# Substitutions in a minibinder against a Pseudomonas aeruginosa AraC family protein

The site on this AraC family ligand binding domain-containing protein from Pseudomonas aeruginosa posed a mixed chemical problem. A binder had to satisfy the backbone hydrogen bonds of a strand edge, cover nonpolar side chains and accommodate the polar groups among them.

Target sequence: MKRSVQTSAWPLPNQGVRFITPPRLRRALARHPLGQACYPLALGYYPEAHGHHMQRRAPDDHLLIYCRAGRGWLECADERVEVGGGDLLVLPKGLEHAYGADPQRPWSIYWGPARCAAPTSPPRSRAS

Starting binder, 64 residues: MNYDKRLLELIEEAEERKRESKGALNVRESEEEREIGEKIMEALRNVGDPKRFRKYKKELEENQ

Structure prediction before any mutation:
């Protein structure tokens, strides 16, 4: 069964741009023999995204959201934080969350979900 | 700069915060994180332009 890209389920806003990595290309990227660490599932730009909101219970990707302008909010870990221009959100796989645009000054965001090979974080690295 | 390495480092930091029940990673007012945001913006501009998208797609396929 084909897995959908949840972050792209919001209707494309006027002047918005969205690219969803085709399944064939996604599979090729995931199997790259040189160990590509992360690859995009989609990329999007939602300008002044009035009413934009998403809720994800068990996200199957890591999501980056860069807020170019305007304001939004993020709810996770029983906290609500405001997001403003210049902020970069990194929402890791598995972390339940919700986010959305401020109703008065809705955010303009670039966003991209990524899937990564499951590397363990190295405790330290060698210099050479 | 290796963009993939920097992105991976941010994801690993967010994973650590998740393991510590501290919520998501929210990066404010950093020049390095601004640079990452600008790279995302550049990628989106390339995807939104049909000529640049074909070039971007071709480059991805040639890395196989």
């Amino acid at each position: 069964m084909k897995r959908s890209v949840q972050t792209s389920a919001w209707p494309l806003p006027n002047q918005g741009v969205r690219f969803i990595t085709p399944p064939r290309l996604r599979r090729a990227l995931a199997r790259h023999p040189l160990g590509q660490a992360c690859y995009p599932l989609a990329l999007g730009y939602y300008p002044e995204a009035h009413g934009h909101h998403m809720q994800r219970r068990a996200p199957d990707d890591h999501l980056l959201i860069y807020c170019r302008a305007g304001r939004g909010w993020l709810e996770c870990a029983d906290e609500r934080v405001e997001v403003g221009g210049g902020d970069l959100l990194v929402l890791p796989k598995g972390l339940e969350h919700a986010y959305g645009a401020d109703p008065q000054r809705p955010w303009s965001i670039y966003w991209g979900p990524a899937r990564c090979a499951a590397p363990t974080s190295p405790p330290r690295s060698r210099a050479s | 700069m290796n963009y993939d390495k920097r992105l991976l480092e941010l994801i690993e930091e967010a994973e650590e915060r998740k393991r510590e029940s501290k919520g998501a990673l929210n990066v404010r007012e950093s020049e390095e994180e601004r640079e990452i945001g600008e790279k995302i913006m550049e990628a989106l501009r390339n995807v939104g332009d049909p000529k640049r998208f074909r070039k971007y797609k071709k480059e991805l396929e040639e890395n196989q």

In the starting design, the binder's short strand paired with target L88 and V90. Helix 1 lay against target A37, H62, L64 and P92, helix 2 against target L43 and Y110, and helix 3 against target F19 and L25. Nothing was measured: all structures and effects on binding were computed. Each variant was made from, and compared with, the current lead, meaning the best design up to that point.

1. L8→P/E15→D/I40→Y/L44→K changed helices 1 and 2. Binder L8 had touched target A37, E15 target H62 and P92, I40 target Y110, and L44 target L43, G44, Y45 and Y110. Predicted binding was reduced, and the starting design stayed. The variant could not be placed reliably on the target. Proline in a helix and a charge in a nonpolar contact were plausible causes, but neither was tested alone.

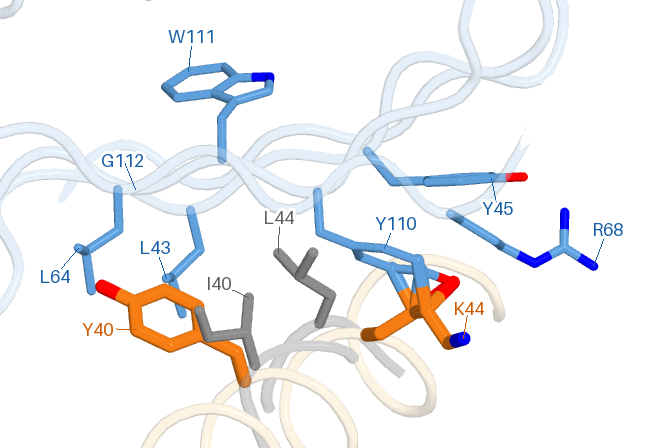
L44→K and I40→Y near target L43, Y45, L64 and Y110, with old side chains gray, new ones orange and target residues blue. Dashes in these pictures mark polar contacts in a single prediction; the discussion ignores those that don't recur across predictions.

2. D4→F replaced a helix 1 aspartate that had no consistent contact with the target. The substitution was predicted to strengthen binding greatly, and this variant became the current lead. F4 packed against target L34, A37 and C38, probably burying nonpolar surface that a carboxylate suited poorly. The binder also shifted, bringing its E38 onto target Y66 and its I40 onto target L88.

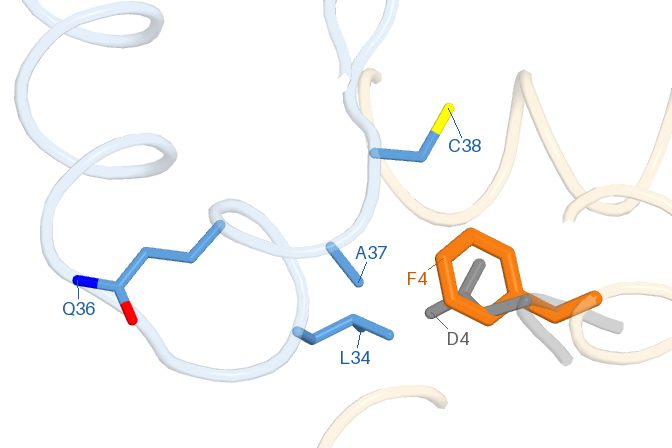
D4→F beside target L34, Q36, A37 and C38.

3. K22→G removed a loop side chain that had only grazed target A77. Predicted binding was essentially unchanged, and K22 was retained. Glycine made marginal contact with target C76, A77 and L95, and the lysine side chain appeared to have contributed little.

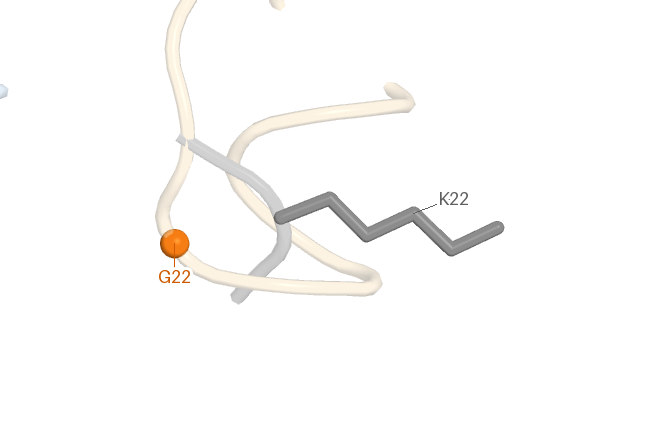
K22→G, with no target residue close enough to draw.

4. K22→V put a branched side chain at the same loop position, on the fringe of target A77. Predicted binding fell sharply, so lysine stayed. No dependable pose emerged, leaving no contacts to explain the loss. Since glycine was tolerated, the loop may have needed a backbone shape accessible to lysine and glycine but unfavorable for β-branched valine.

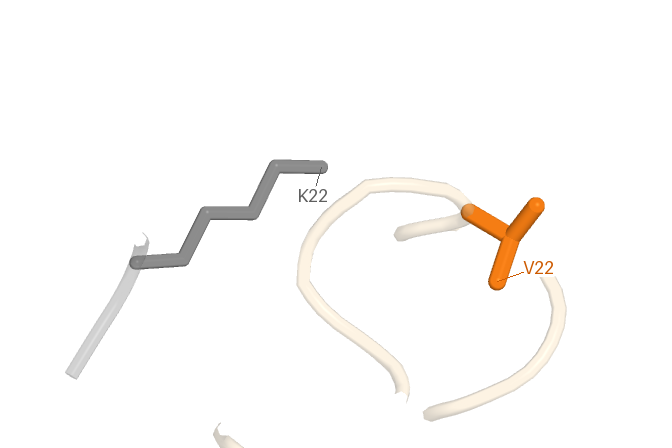
K22→V laid onto the earlier design's pose, with no target residue near enough to draw.

5. N26→I/F53→L altered the strand, where N26 had touched target D87 and L89, and helix 3, where F53 had touched target L29, H32 and L34. The pair was predicted to stabilize the complex and was carried forward. I26 lay against target L74 and L89, while L53 kept target H32 and L34. Isoleucine plausibly suited those leucines better than an amide did, although either substitution could have supplied the gain.

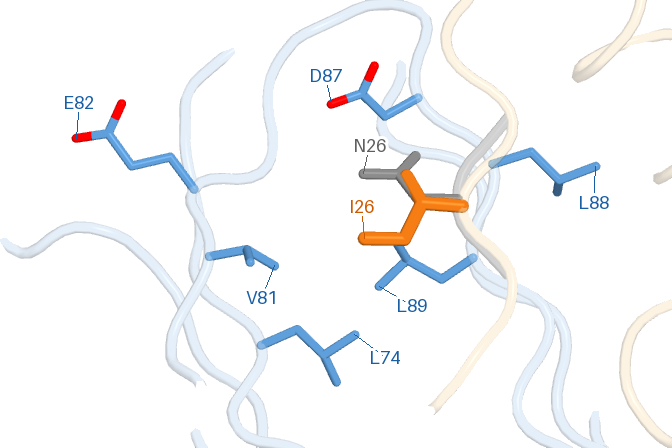
N26→I among target L74, V81, D87 and L89.

6. R54→E reversed the charge of a helix 3 residue with no lasting target contact. Predicted binding improved, and E54 joined the current lead. The glutamate formed a hydrogen bond with target H32, a likely source of the gain, since a carboxylate can accept a hydrogen bond from histidine.

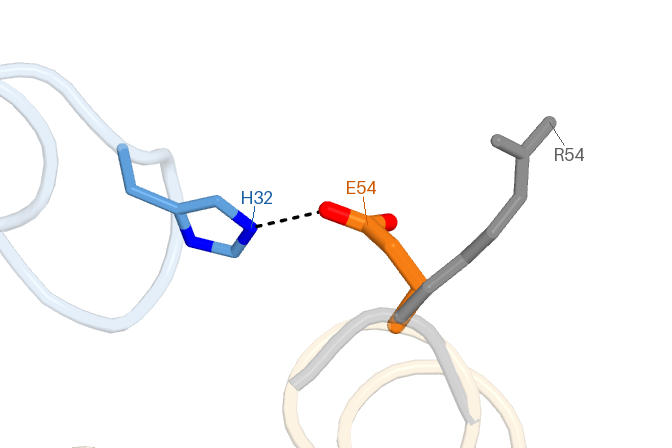
R54→E beside target H32.

7. L25→E/V27→L changed binder strand residues whose backbones had paired with target V90 and L88, respectively; binder L25 had also packed against that valine. This variant was predicted to destabilize the complex severely and was dropped. The backbone pairing survived and L27 touched target L88, but the binder moved and its F4 lost target L34, A37 and C38. A charge beside the target valine, or the loss of a strand-favoring valine in the binder, may have disturbed the fit.

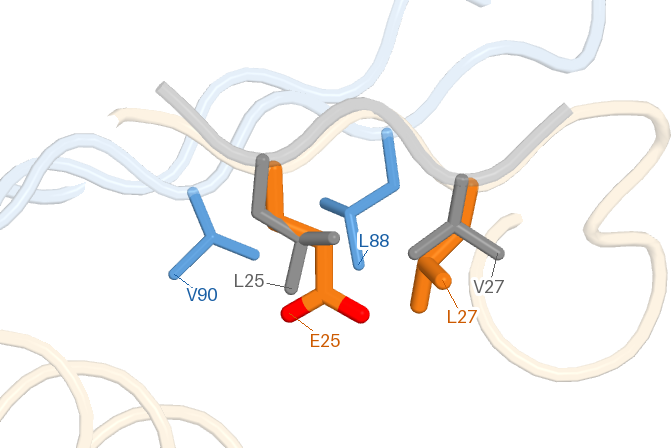
L25→E and V27→L opposite target V90 and L88.

8. F4→Y added a hydroxyl to the ring that rested on target L34, A37 and C38. With predicted binding about the same, F4 remained. Tyrosine preserved that packing and hydrogen-bonded to the backbone of target L34 and C38. The new bonds may only have repaid the cost of taking the hydroxyl out of water.

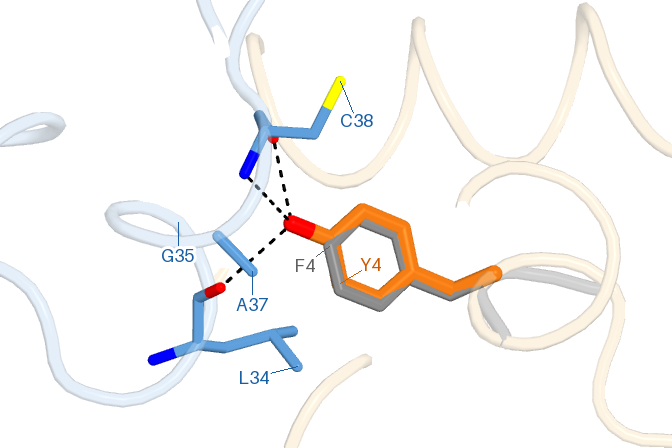
F4→Y with target L34, G35, A37 and C38.

9. F4→V exchanged the same ring, on target L34, A37 and C38, for a small aliphatic group. The substitution was predicted to weaken binding greatly and was not kept. Valine merely brushed target Q36, and the bond from binder E54 to target H32 disappeared. Nonpolar character alone seemed insufficient without the reach of an aromatic ring.

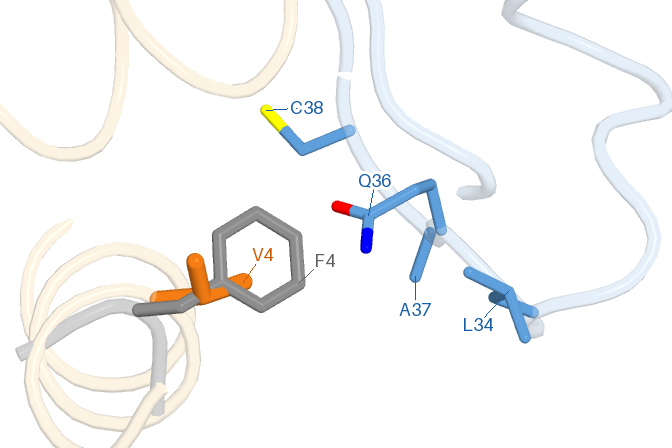
F4→V with target L34, Q36, A37 and C38.

10. V47→E introduced a charge in helix 2, where valine had contacted target L34 and Y39. Predicted binding was reduced, and V47 stayed. Glutamate only skimmed target C38, Y39 and P40, while binder F4 and L53 lost target L34 and binder E54 lost its hydrogen bond. A carboxylate probably unsettled this largely nonpolar cluster.

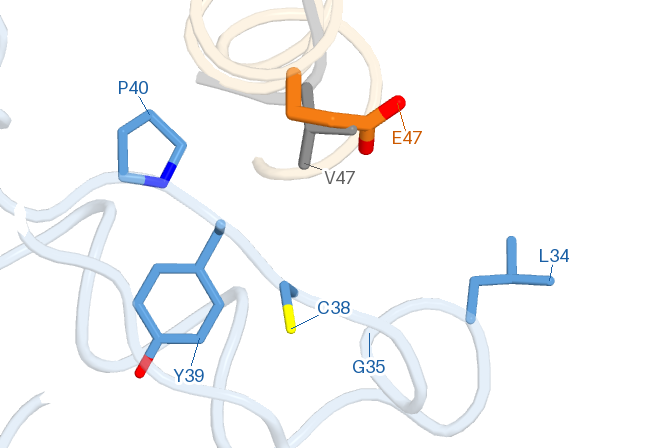
V47→E near target L34, C38, Y39 and P40.

11. M41→Q replaced a helix 2 methionine nestled among target L64, Y66, Y110 and W111. A large loss of predicted binding followed, leaving the current lead in place. Glutamine touched and hydrogen-bonded to target Y110 but gave up the other partners, and the binder shifted. The polar bond apparently could not replace the packing of a flexible, nonpolar chain against aromatic rings.

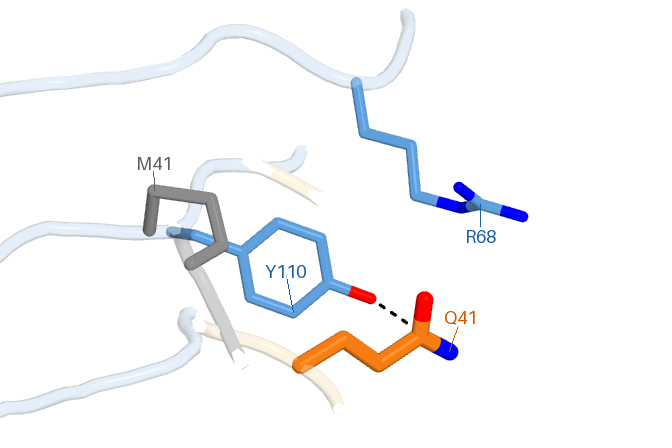
M41→Q near target R68 and Y110, with the old binder laid onto the new pose.

12. E29→F/L44→F/E54→P/L60→F spanned a loop and helices 2 and 3. Binder E29 had hydrogen-bonded to target Y66 and G86, and E54 to target H32; L44 had touched target P40, L43 and G112, and L60 target L34. Predicted binding was effectively unchanged, and the set was not adopted. F29 traded target Y66 for L88, F44 added target Y39, L64 and A114, F60 kept target L34, and P54 had no stable partner. Added packing may have offset the lost hydrogen bonds.

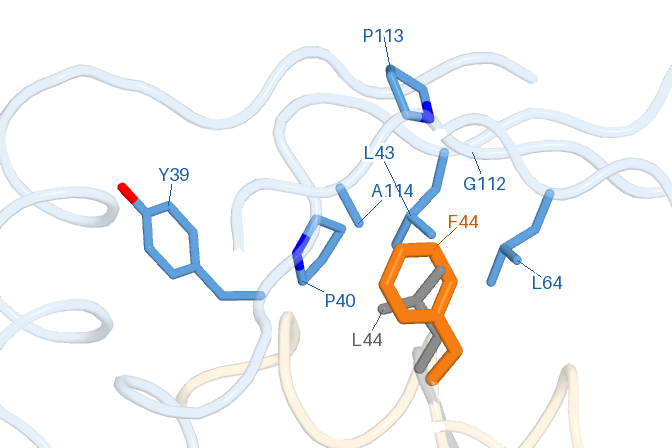
L44→F among target Y39, P40, L43, L64, G112 and A114.

13. L25→Y/L53→F/Y56→F/L60→K combined a strand substitution opposite target V90 with changes to helix 3 residues that had all touched target L34, with L53 also reaching target H32. The combination was predicted to destabilize the complex markedly and was discarded. Y25 preserved the strand contacts, but none of the altered helix 3 residues held on to the target. That disengagement was a likely cause, though no single substitution could be blamed.

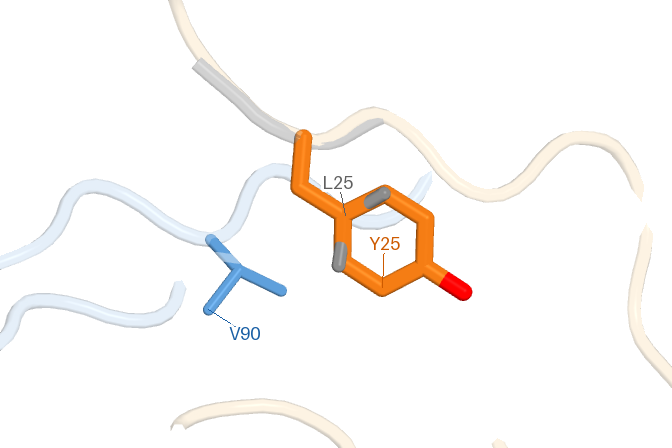
L25→Y opposite target V90.

14. L44→Y placed a phenol where the helix 2 leucine had met target P40, L43 and G112. It was predicted to weaken binding, so leucine was retained. Tyrosine added packing with target L64 and A114 and hydrogen bonds to the backbone of target A42, G112 and P113. These richer contacts did not explain the result; crowding or the cost of burying the hydroxyl may have outweighed them.

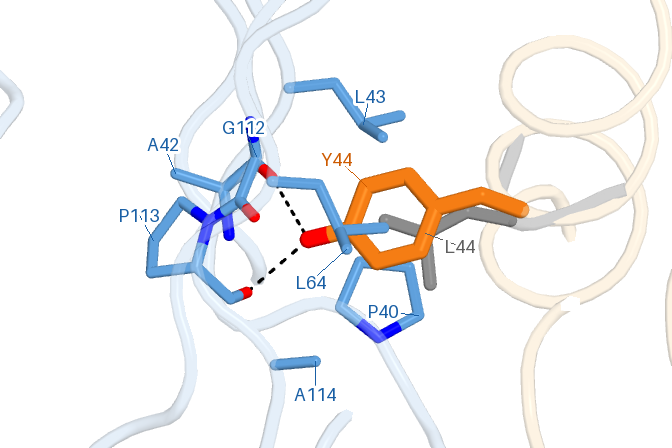
L44→Y among target P40, A42, L43, G112 and P113.

15. E15→S shortened a helix 1 side chain that had lain against target H62 and P92. Predicted binding held level, and E15 stayed. Serine scarcely reached either residue, and binder K18 exchanged its hydrogen bond to target K93 for packing with target K93 and G94. The glutamate's contacts therefore seemed dispensable.

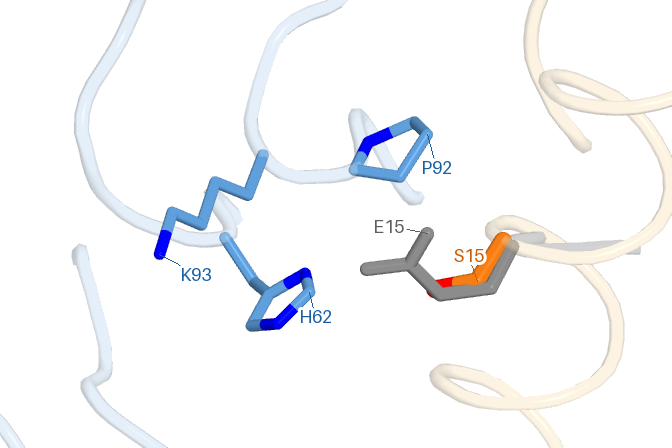
E15→S near target H62, P92 and K93.

16. F4→W/E12→D/I26→T/E29→F changed helix 1, the strand and the following loop. Binder F4 had touched target L34, A37 and C38; E12 target P119; I26 target L74, V81, D87 and L89; and E29 target Y66 and G86. Together they improved predicted binding and became part of the current lead. W4 covered target L34 and C38, D12 hardly reached target P119, T26 kept target L89, and F29 packed against target G86 and L88 with its backbone bond intact. Elsewhere, binder I11 gained target L64 and binder E15 hydrogen-bonded to target H62. Aromatic packing may have helped, but no substitution was isolated, and F29 had also appeared in the neutral variant 12.

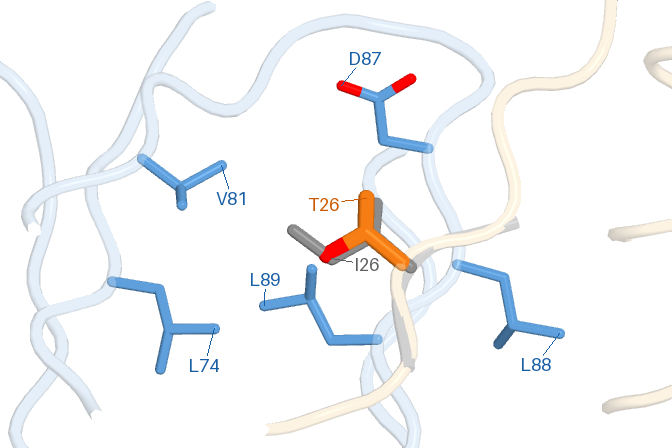
I26→T among target L74, V81, D87 and L89.

17. W4→Y replaced the indole lying on target L34 and C38 with a phenol. Predicted binding showed no clear change, and W4 was kept. Tyrosine packed against target L34, A37 and C38 and again formed hydrogen bonds to the target backbone. As in variant 8, having an aromatic ring seemed to matter more than which ring it was.

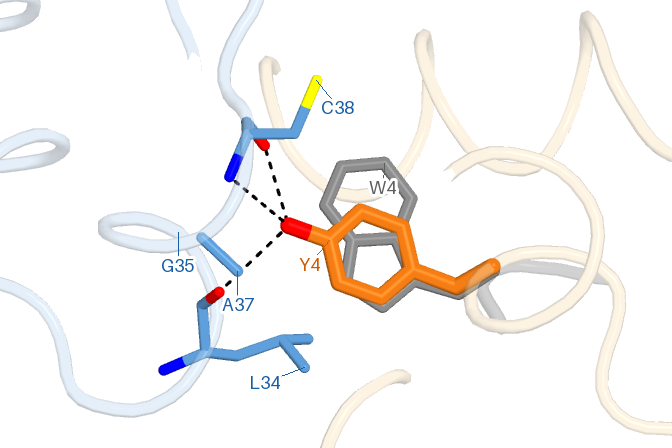
W4→Y with target L34, G35, A37 and C38.

The best design overall was variant 16, with predicted binding greatly improved over the start. Its net substitutions were D4→W/E12→D/N26→T/E29→F/F53→L/R54→E.

Final sequence: MNYWKRLLELIDEAEERKRESKGALTVRFSEEEREIGEKIMEALRNVGDPKRLEKYKKELEENQ

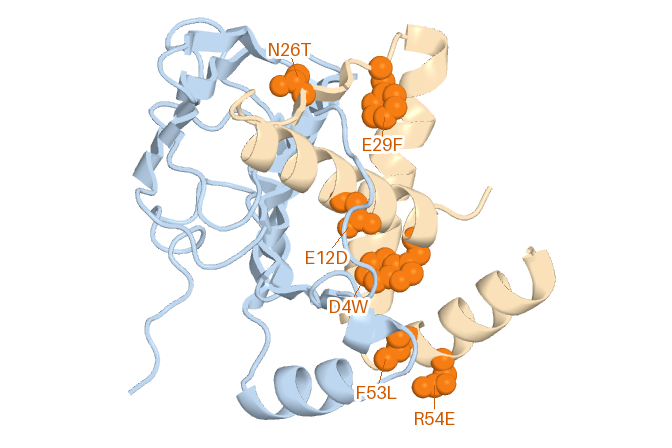
The final complex, with the target pale blue, the binder pale orange and side chains that differ from the start as orange spheres.

For this target, the predictions favored an aromatic residue at binder position 4 against target L34 and C38, methionine at 41 among the target's aromatic rings, leucine at 44, valine at 47, and glutamate at 54 to bond with target H32. The favored designs also kept helix 3 against target L34 and paired binder L25 and V27 with the target strand. Isoleucine and threonine, both β-branched, each appeared in a lead at binder position 26, while position 15 tolerated serine and position 22 glycine.

The predictions disfavored valine at binder positions 4 and 22, glutamine at 41, tyrosine at 44 and glutamate at 47. Combined variants also suggested, less certainly, avoiding proline within helix 1 and charges at binder positions 25, 44 and 60. Extra hydrogen bonds within nonpolar contacts brought no predicted benefit by themselves, so well-fitted nonpolar packing was the feature to preserve.